Redesigning a minibinder for an Ascaridoidea guanylate cyclase

Target, guanylate cyclase from Ascaridoidea (possibly a single domain): MNEKNIGQMRTLEHGNVNRFVGLVLDAPMYLVVWKFCSRGSLQDVIQAGKIQIDGFFAYCLMRDIVDGLNALHSSAVGYHGMLTSANCLIDERWQLKISNFGLHFLRRLKKPTDDDLLWTAPELLRDSTLGGSKSGDIYSFAIICSELMCLTPPWNLGERKEQSAGELNSVFS

Starting binder, 73 residues: MVRITARGDRVFFEFEDGVRLVARKEGNYWIFHASKDGFPLEVQNISETDDLEAQAEYVNSVFMRLYEADRRQ

Backbone model:
Amino acid sequence: MNEKNIGQMRTLEHGNVNRFVGLVLDAPMYLVVWKFCSRGSLQDVIQAGKIQIDGFFAYCLMRDIVDGLNALHSSAVGYHGMLTSANCLIDERWQLKISNFGLHFLRRLKKPTDDDLLWTAPELLRDSTLGGSKSGDIYSFAIICSELMCLTPPWNLGERKEQSAGELNSVFS
Amino acid sequence: MVRITARGDRVFFEFEDGVRLVARKEGNYWIFHASKDGFPLEVQNISETDDLEAQAEYVNSVFMRLYEADRRQ
């Protein structure tokens, strides 16, 4: 564990970046703890359908993501590495906070789930040794924008299926 | 060090830094919630898929062990 990197995670402050609180490392429990965001994730908001997201509101959420990513990309953390709508949390004031970032920076890489791969840039699917990149975050952001524009999760953004085993597919339709 | 207790259908992990985890069983999994000084926190489980079964077995064993101790009293 790199204590310098943990300290840099703790000092990263921006209105659209969620605050890292700490790690709980009691095997087999490997947990990261972050500041609470009372409205859940952007993915929850889109799936619940209880709040109408008009074009202006969608724009504000997209702007919050861009501002948060700019802060992350300018920081020692460098990039998110696993940006998805589930990792964009919403606080009580409807501010979006990018959360769950920097596993590469903490040297705690996690294998993505099949659903996570829908936000993952094709070049990262072919080479997963780095755990992410700034350009990979931009690709992920584009997927999130599609979710907001269509008000639907990415597995419903136009009918698309994995091709035969061993082939990579674009997740944009 | 961590202090571990069980109550009802839940397991509590209290850490020296004041972070408290509450695990509740849901089906074959345990769902974690965190707090500190009475205020909720967000939890991200970064365990690998292969480790999730070991995690569930561990929490199951802790839960059963604590219940066995209670039943002896």
């Amino acid at each position: 564990m790199n204590e310098k990197n943990i300290g840099q995670m703790r000092t990263l402050e921006h209105g659209n970046v969620n605050r890292f609180v700490g790690l709980v490392l009691d095997a087999p429990m490997y947990l990261v703890v972050w500041k609470f965001c009372s409205r859940g994730s952007l993915q929850d908001v889109i799936q619940a359908g209880k709040i109408q997201i008009d074009g202006f509101f969608a724009y504000c959420l997209m702007r919050d993501i861009v501002d948060g990513l700019n802060a992350l990309h300018s920081s020692a953390v460098g990039y998110h590495g696993m940006l998805t709508s589930a990792n964009c949390l919403i606080d009580e004031r409807w501010q979006l906070k990018i959360s769950n970032f920097g596993l590469h920076f903490l040297r705690r890489l996690k294998k993505p789930t099949d659903d996570d791969l829908l936000w993952t840039a094709p070049e990262l699917l072919r080479d997963s040794t780095l755990g992410g990149s700034k350009s990979g975050d931009i690709y992920s952001f584009a997927i999130i924008c599609s979710e907001l524009m269509c008000l639907t999760p990415p597995w419903n953004l136009g009918e698309r299926k994995e091709q035969s085993a061993g082939e990579l597919n674009s997740v944009f339709s | 060090m961590v202090r571990i207790t069980a109550r009802g259908d839940r397991v509590f992990f209290e850490f020296e830094d004041g972070v408290r985890l509450v695990a509740r069983k849901e089906g074959n999994y345990w769902i974690f919630h965190a707090s500190k000084d009475g205020f909720p926190l967000e939890v991200q489980n970064i365990s690998e898929t292969d480790d999730l079964e070991a995690q569930a077995e561990y929490v199951n064993s802790v839960f059963m062990r604590l219940y066995e101790a209670d039943r002896r009293q």

Every structure and binding outcome described here was predicted by computation, and none was measured in a laboratory.

Round 1. Glu42Leu/Ile46Met, both in the binder's fifth strand, ranked better than the starting design and became the baseline. The new residues kept their backbone hydrogen bonds to target Trp34 and Tyr30, pairing strand with strand. Leu42 still lay against Trp34 but gave up glutamate's contacts with target Lys35, Phe36, Cys37 and Leu89. Flexible, nonpolar Met46 stayed against target Tyr30 and traded Val32, Leu103 and Arg108 for Leu106. The binder also shifted, forming a salt bridge from its Arg24 to target Asp44 and bringing its Asn28 and Tyr29 to the target's Lys110–Lys111 loop. This new seating may explain the gain, which could not be assigned to either edit alone.

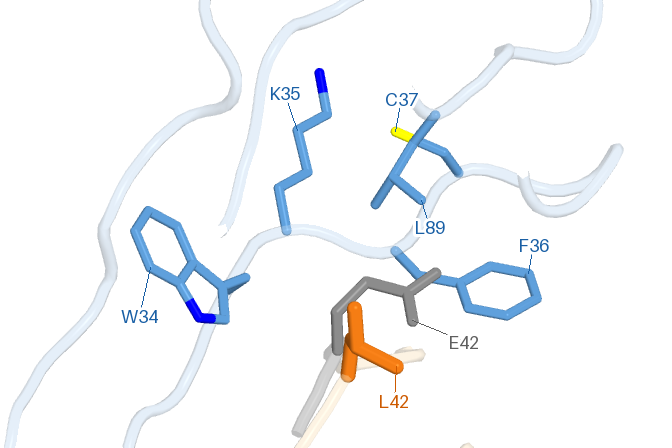
Glu42Leu beside target Trp34, Lys35 and Phe36, with the old side chain in gray, the new one in orange and target residues in blue. The close-ups each come from a single predicted structure, whose polar contacts are dashed; the text counts only contacts that most of the models share.

Round 2. Pro40Ala/Tyr58Leu left the ranking about the same, and the baseline stood. Alanine in the fifth strand touched target Phe36 as proline had. In the binder's helix, Leu58 preserved tyrosine's nonpolar contacts with target Met29 and Leu31, but lost Val24 and the hydrogen bond to Asp26. New backbone pairing between binder Glu48 and target Pro28 may have offset those losses.

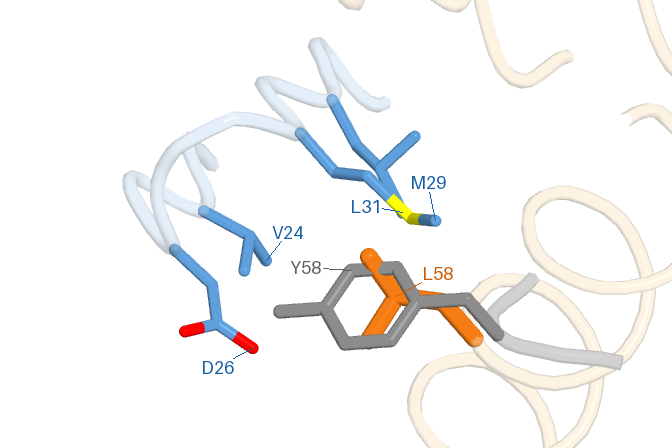
Tyr58Leu with target Val24, Asp26, Met29 and Leu31.

Round 3. With Ser47Asp/Leu66Gln, the design ranked far worse, and neither edit was kept. Ser47, in the fifth strand, had hydrogen-bonded to the backbone of target Pro28 and Tyr30, whereas aspartate only grazed that stretch. Unlike serine's hydroxyl, a carboxylate cannot donate a hydrogen bond. In the helix, polar Gln66 lost leucine's hydrophobic contact with target Val33 and scarcely reached Val21. Either loss could have been costly.

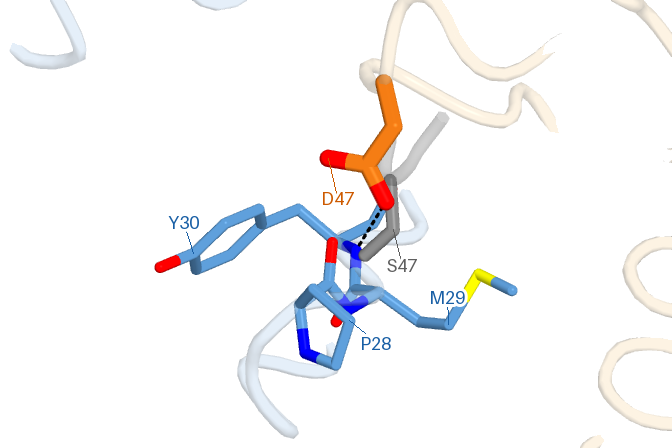
Ser47Asp with target Pro28, Met29 and Tyr30.

Round 4. Tyr29Phe/Met46Arg ranked far worse than the baseline and was discarded. Tyr29, in the binder's fourth strand, had rested against target Lys110, but phenylalanine found no stable partner. Arg46 still touched target Tyr30, yet lost the backbone bond to it and the contact with Leu106. Binder Ser47 also lost its bonds to the target backbone. A positive charge in this largely nonpolar site may have loosened the end of the strand, although the missing tyrosine hydroxyl could also have mattered.

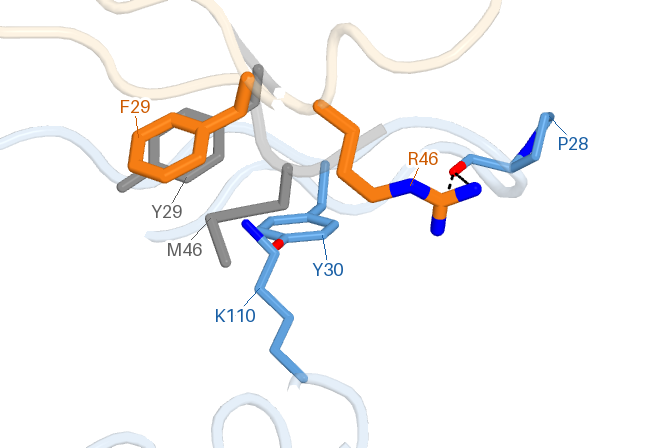
Met46Arg and Tyr29Phe with target Pro28, Tyr30 and Lys110, the old binder laid onto the new pose.

Round 5. Leu41Met/Val43Asp, in the fifth strand, also ranked far worse and was dropped. The variant could not be placed reliably on the target. In the baseline, Leu41 and Val43 had both covered target Val33, and Val43 also met Leu31. Methionine preserved the nonpolar character, but aspartate would have put a charge against this hydrophobic patch, making it the likelier cause.

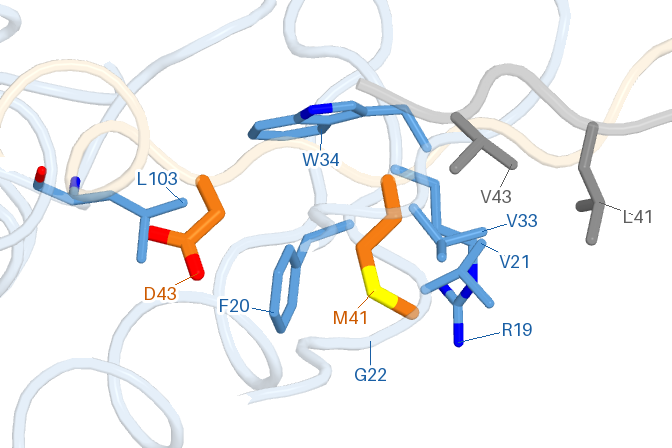
Val43Asp and Leu41Met, laid onto the earlier design's pose, near target Val21, Val33 and Trp34.

Round 6. The pair Leu41Phe/Gln44Arg was set aside after ranking far worse. Phe41 reached target Val21 as well as Val33, so it did not lack contact. Farther along the strand, Arg44 kept the backbone bond to target Val32, but replaced glutamine's hydrogen bonds to Trp34 and Asn100 with a bond to Asn87, while still touching Asn100. Glutamine's neutral amide may have suited this polar site better, though the contacts did not fully account for so large a drop.

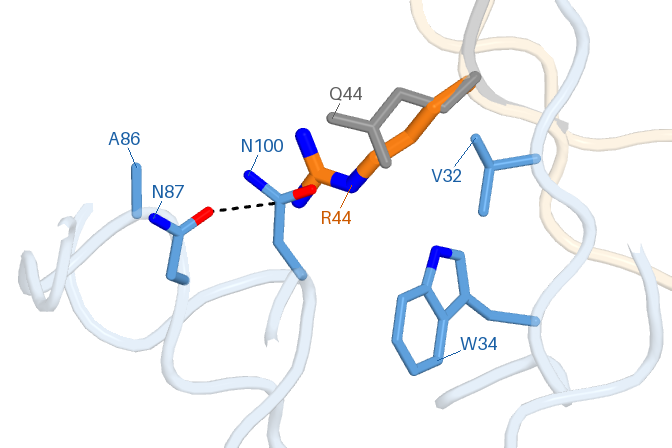
Gln44Arg with target Val32, Trp34, Asn87 and Asn100.

Round 7. Tyr29Arg/Tyr58Asp ranked far worse, leaving the baseline in place. No dependable binding pose emerged. Arginine would have brought a positive charge to target Lys110, where Tyr29 had lain. Aspartate would have faced target Asp26 with a negative charge, while removing the ring that covered Val24, Met29 and Leu31. Repulsion at either site was a plausible cause.

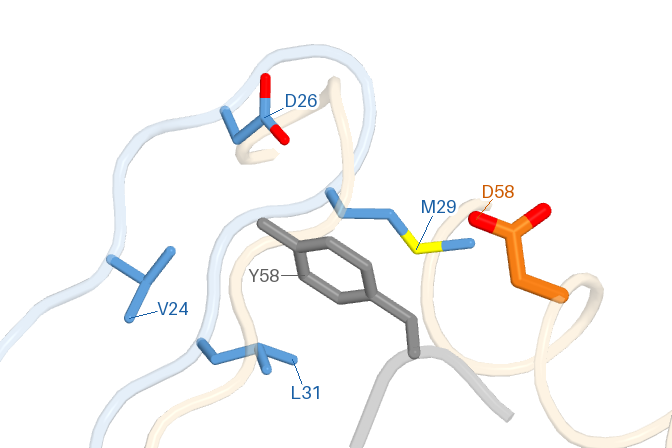
Tyr58Asp, laid onto the earlier design's pose, with target Val24, Asp26, Met29 and Leu31.

Round 8. For Tyr29Phe/Glu48Ala the ranking was again far worse, and the edits were not retained. Glu48, in a binder loop, had only brushed target Leu109 and Lys110, and alanine just skimmed Leu109. Phe29 again failed to hold Lys110. The binder moved, gaining some nonpolar contacts but losing the links from its Arg24 to target Asp44 and its Asn28 to target Lys111. The recurrence of Tyr29Phe in a poor variant suggested a role for the hydroxyl, although removing a negative charge near the target's lysines may also have hurt.

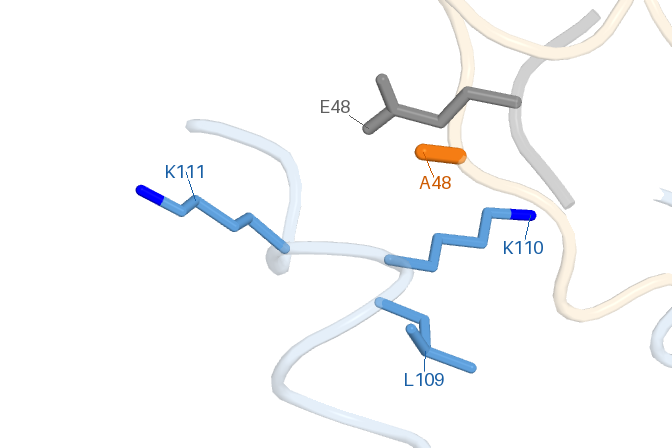
Glu48Ala with target Leu109, Lys110 and Lys111.

Round 9. Val43Ile/Val62Ser ranked about level with the baseline, which remained unchanged. Isoleucine, branched and nonpolar like valine, kept the strand's contacts with target Leu31 and Val33. In the helix, the smaller Ser62 still touched target Val24 but no longer Leu31. Binder Tyr29 gained hydrogen bonds to the backbone of target Leu109 and Lys111, while binder Asn28 lost its bond to Lys111. Gains and losses appeared to balance.

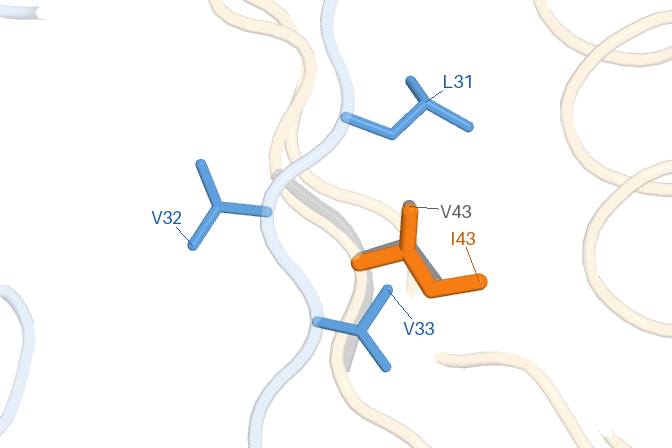
Val43Ile with target Leu31, Val32 and Val33.

Round 10. Leu41Asp/Leu42Met ranked far worse and was rejected. Its position on the target was uncertain. The original leucines had lain against target Val33 and Trp34, respectively. Methionine was a mild substitution, whereas aspartate favors strands poorly and would have had to shed water beside Val33. As in round 5, a charge on the hydrophobic patch was the more probable culprit.

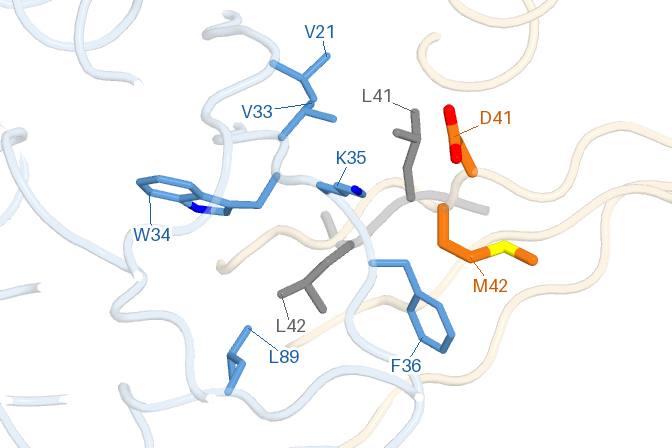
Leu42Met and Leu41Asp, laid onto the earlier design's pose, with target Val21, Val33, Trp34 and Phe36.

Round 11. At the same positions, Leu41Tyr/Leu42Trp ranked far worse, so the leucines stayed. The prediction did not settle on a trustworthy complex. Adjacent large rings may have crowded target Val33 and Trp34 and kept the backbones from pairing, but there were no reliable contacts to confirm this.

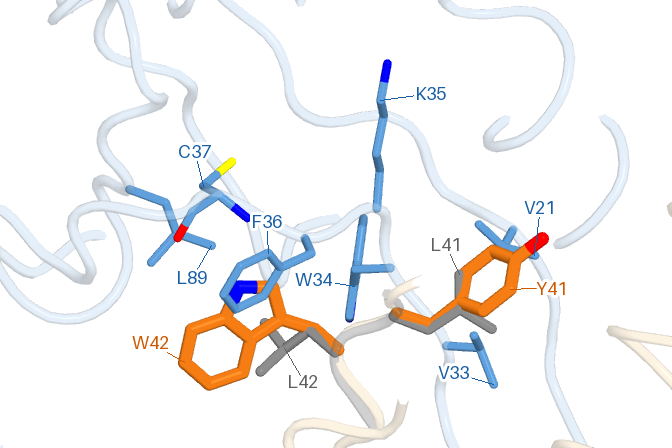
Leu42Trp and Leu41Tyr with target Val21, Val33, Trp34 and Phe36.

Round 12. Leu42Pro/Val62Ala produced a far worse ranking and was not carried forward. Again, no convincing pose was found. Proline lacks a backbone amide hydrogen and distorts strands, so it probably disrupted the pairing with target Trp34. Alanine would have reduced the helix's cover of target Val24 and Leu31, but the tolerance of Ser62 in round 9 made that a less likely explanation.

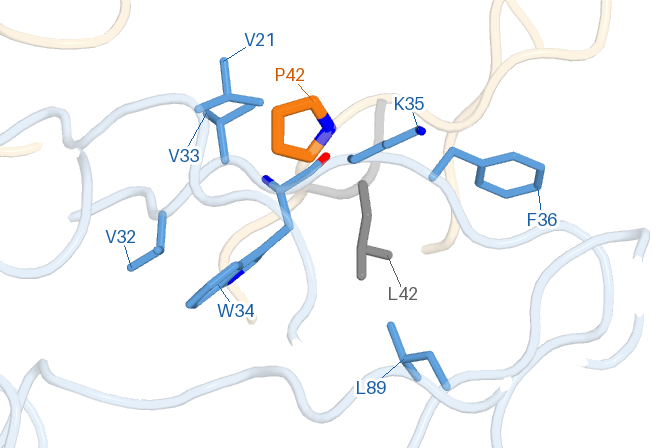
Leu42Pro, laid onto the earlier design's pose, with target Val33, Trp34, Lys35 and Phe36.

Round 13. Asn45Val/Tyr58Arg ranked better and became the new baseline. Arg58 formed a salt bridge with target Asp26, where tyrosine had made a hydrogen bond. Its long side chain still lay along Met29 and Leu31, though it no longer met Val24. Val45 only grazed target Tyr30 and Leu31, making less contact than asparagine, but valine favors strand structure. The improvement came despite lost hydrogen bonds from binder Gln44 and Ser47. Charge complementarity at 58 fitted the earlier results with leucine and aspartate, although Val45 may have contributed.

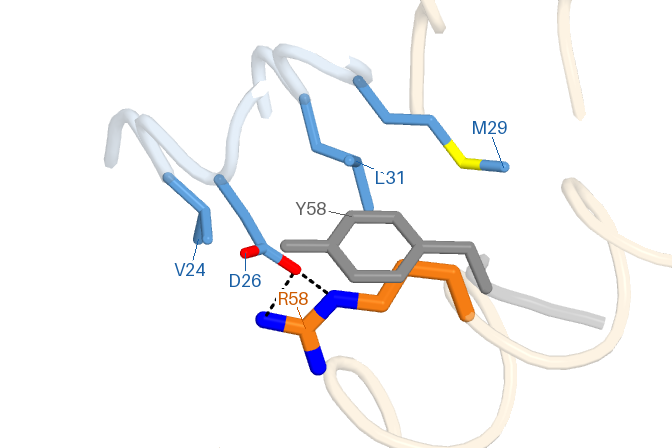
Tyr58Arg with target Val24, Asp26, Met29 and Leu31.

Round 14. Against this baseline, Leu42Phe/Val45Asn ranked far worse, and neither edit was adopted. Phe42 kept the backbone bond and contact with target Trp34 and also reached Phe36, while Asn45 regained its contact with target Leu31. Elsewhere, binder Arg58 lost target Leu31 and binder Ser47 lost target Met29. These modest changes did not explain the size of the fall. Ring bulk at 42 or the loss of valine's strand preference could have been responsible.

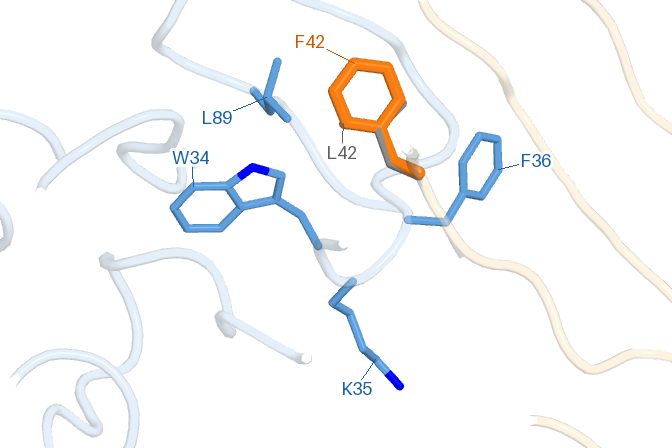
Leu42Phe with target Trp34, Lys35, Phe36 and Leu89.

Round 15. Leu42Glu/Val43Ile ranked better, and both edits entered the baseline. The restored Glu42 kept its backbone bond to target Trp34 without leucine's side-chain contact, suggesting that this position did not need a hydrophobic group. Ile43 covered target Leu31 and Val33 as valine had. Binder Gln44 now lay against target Trp34, binder Val45 met target Leu31, and binder Asn28 bonded to the backbone of target Leu109. A close approach between the like charges of binder Glu26 and target Asp44 also disappeared. The benefit may have come from this overall fit, since neither edit was tested alone.

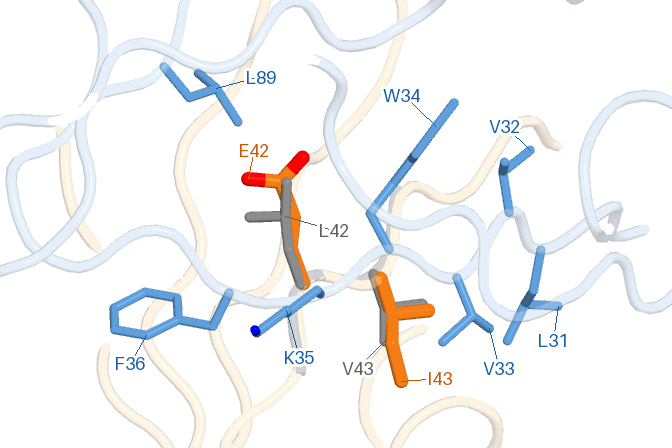
Leu42Glu and Val43Ile with target Leu31, Val33, Trp34 and Lys35.

The best design was that of round 15, which carried Val43Ile/Asn45Val/Ile46Met/Tyr58Arg relative to the start. It ranked far better than the starting binder, and its interface was predicted with confidence.

Final binder: MVRITARGDRVFFEFEDGVRLVARKEGNYWIFHASKDGFPLEIQVMSETDDLEAQAERVNSVFMRLYEADRRQ

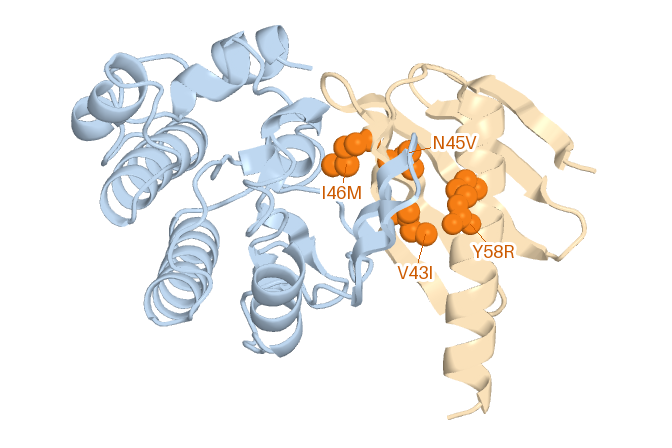
The whole final complex, with the target in pale blue, the binder in pale orange and side chains that differ from the start as orange spheres.

The predictions favored a binder whose fifth strand paired with the target, through backbone bonds from binder positions 42, 44, 46 and 48 to target Trp34, Val32, Tyr30 and Pro28. They favored aliphatic side chains over the target's Val24, Leu31 and Val33 patch, supplied by binder Leu41, Ile43, Val45, Val62 and Leu66. Binder Gln44 offered a neutral amide to target Asn100, and Met46 a flexible nonpolar chain to target Leu106 and Leu109. Around this core, the preferred design set Arg58 against target Asp26, Tyr29 against target Lys110 and a small Ser47 beside target Met29. Binder position 42 accepted glutamate or leucine, and positions 40 and 62 tolerated alanine and serine, respectively.

The predictions disfavored variants with aspartate at binder positions 41, 43, 47 or 58, aromatic rings at 41 or 42, proline at 42, arginine at 44 or 46, glutamine at 66, or a replacement for Tyr29. Because every edit came with a partner, these preferences remained inferences, best supported where the same kind of change recurred.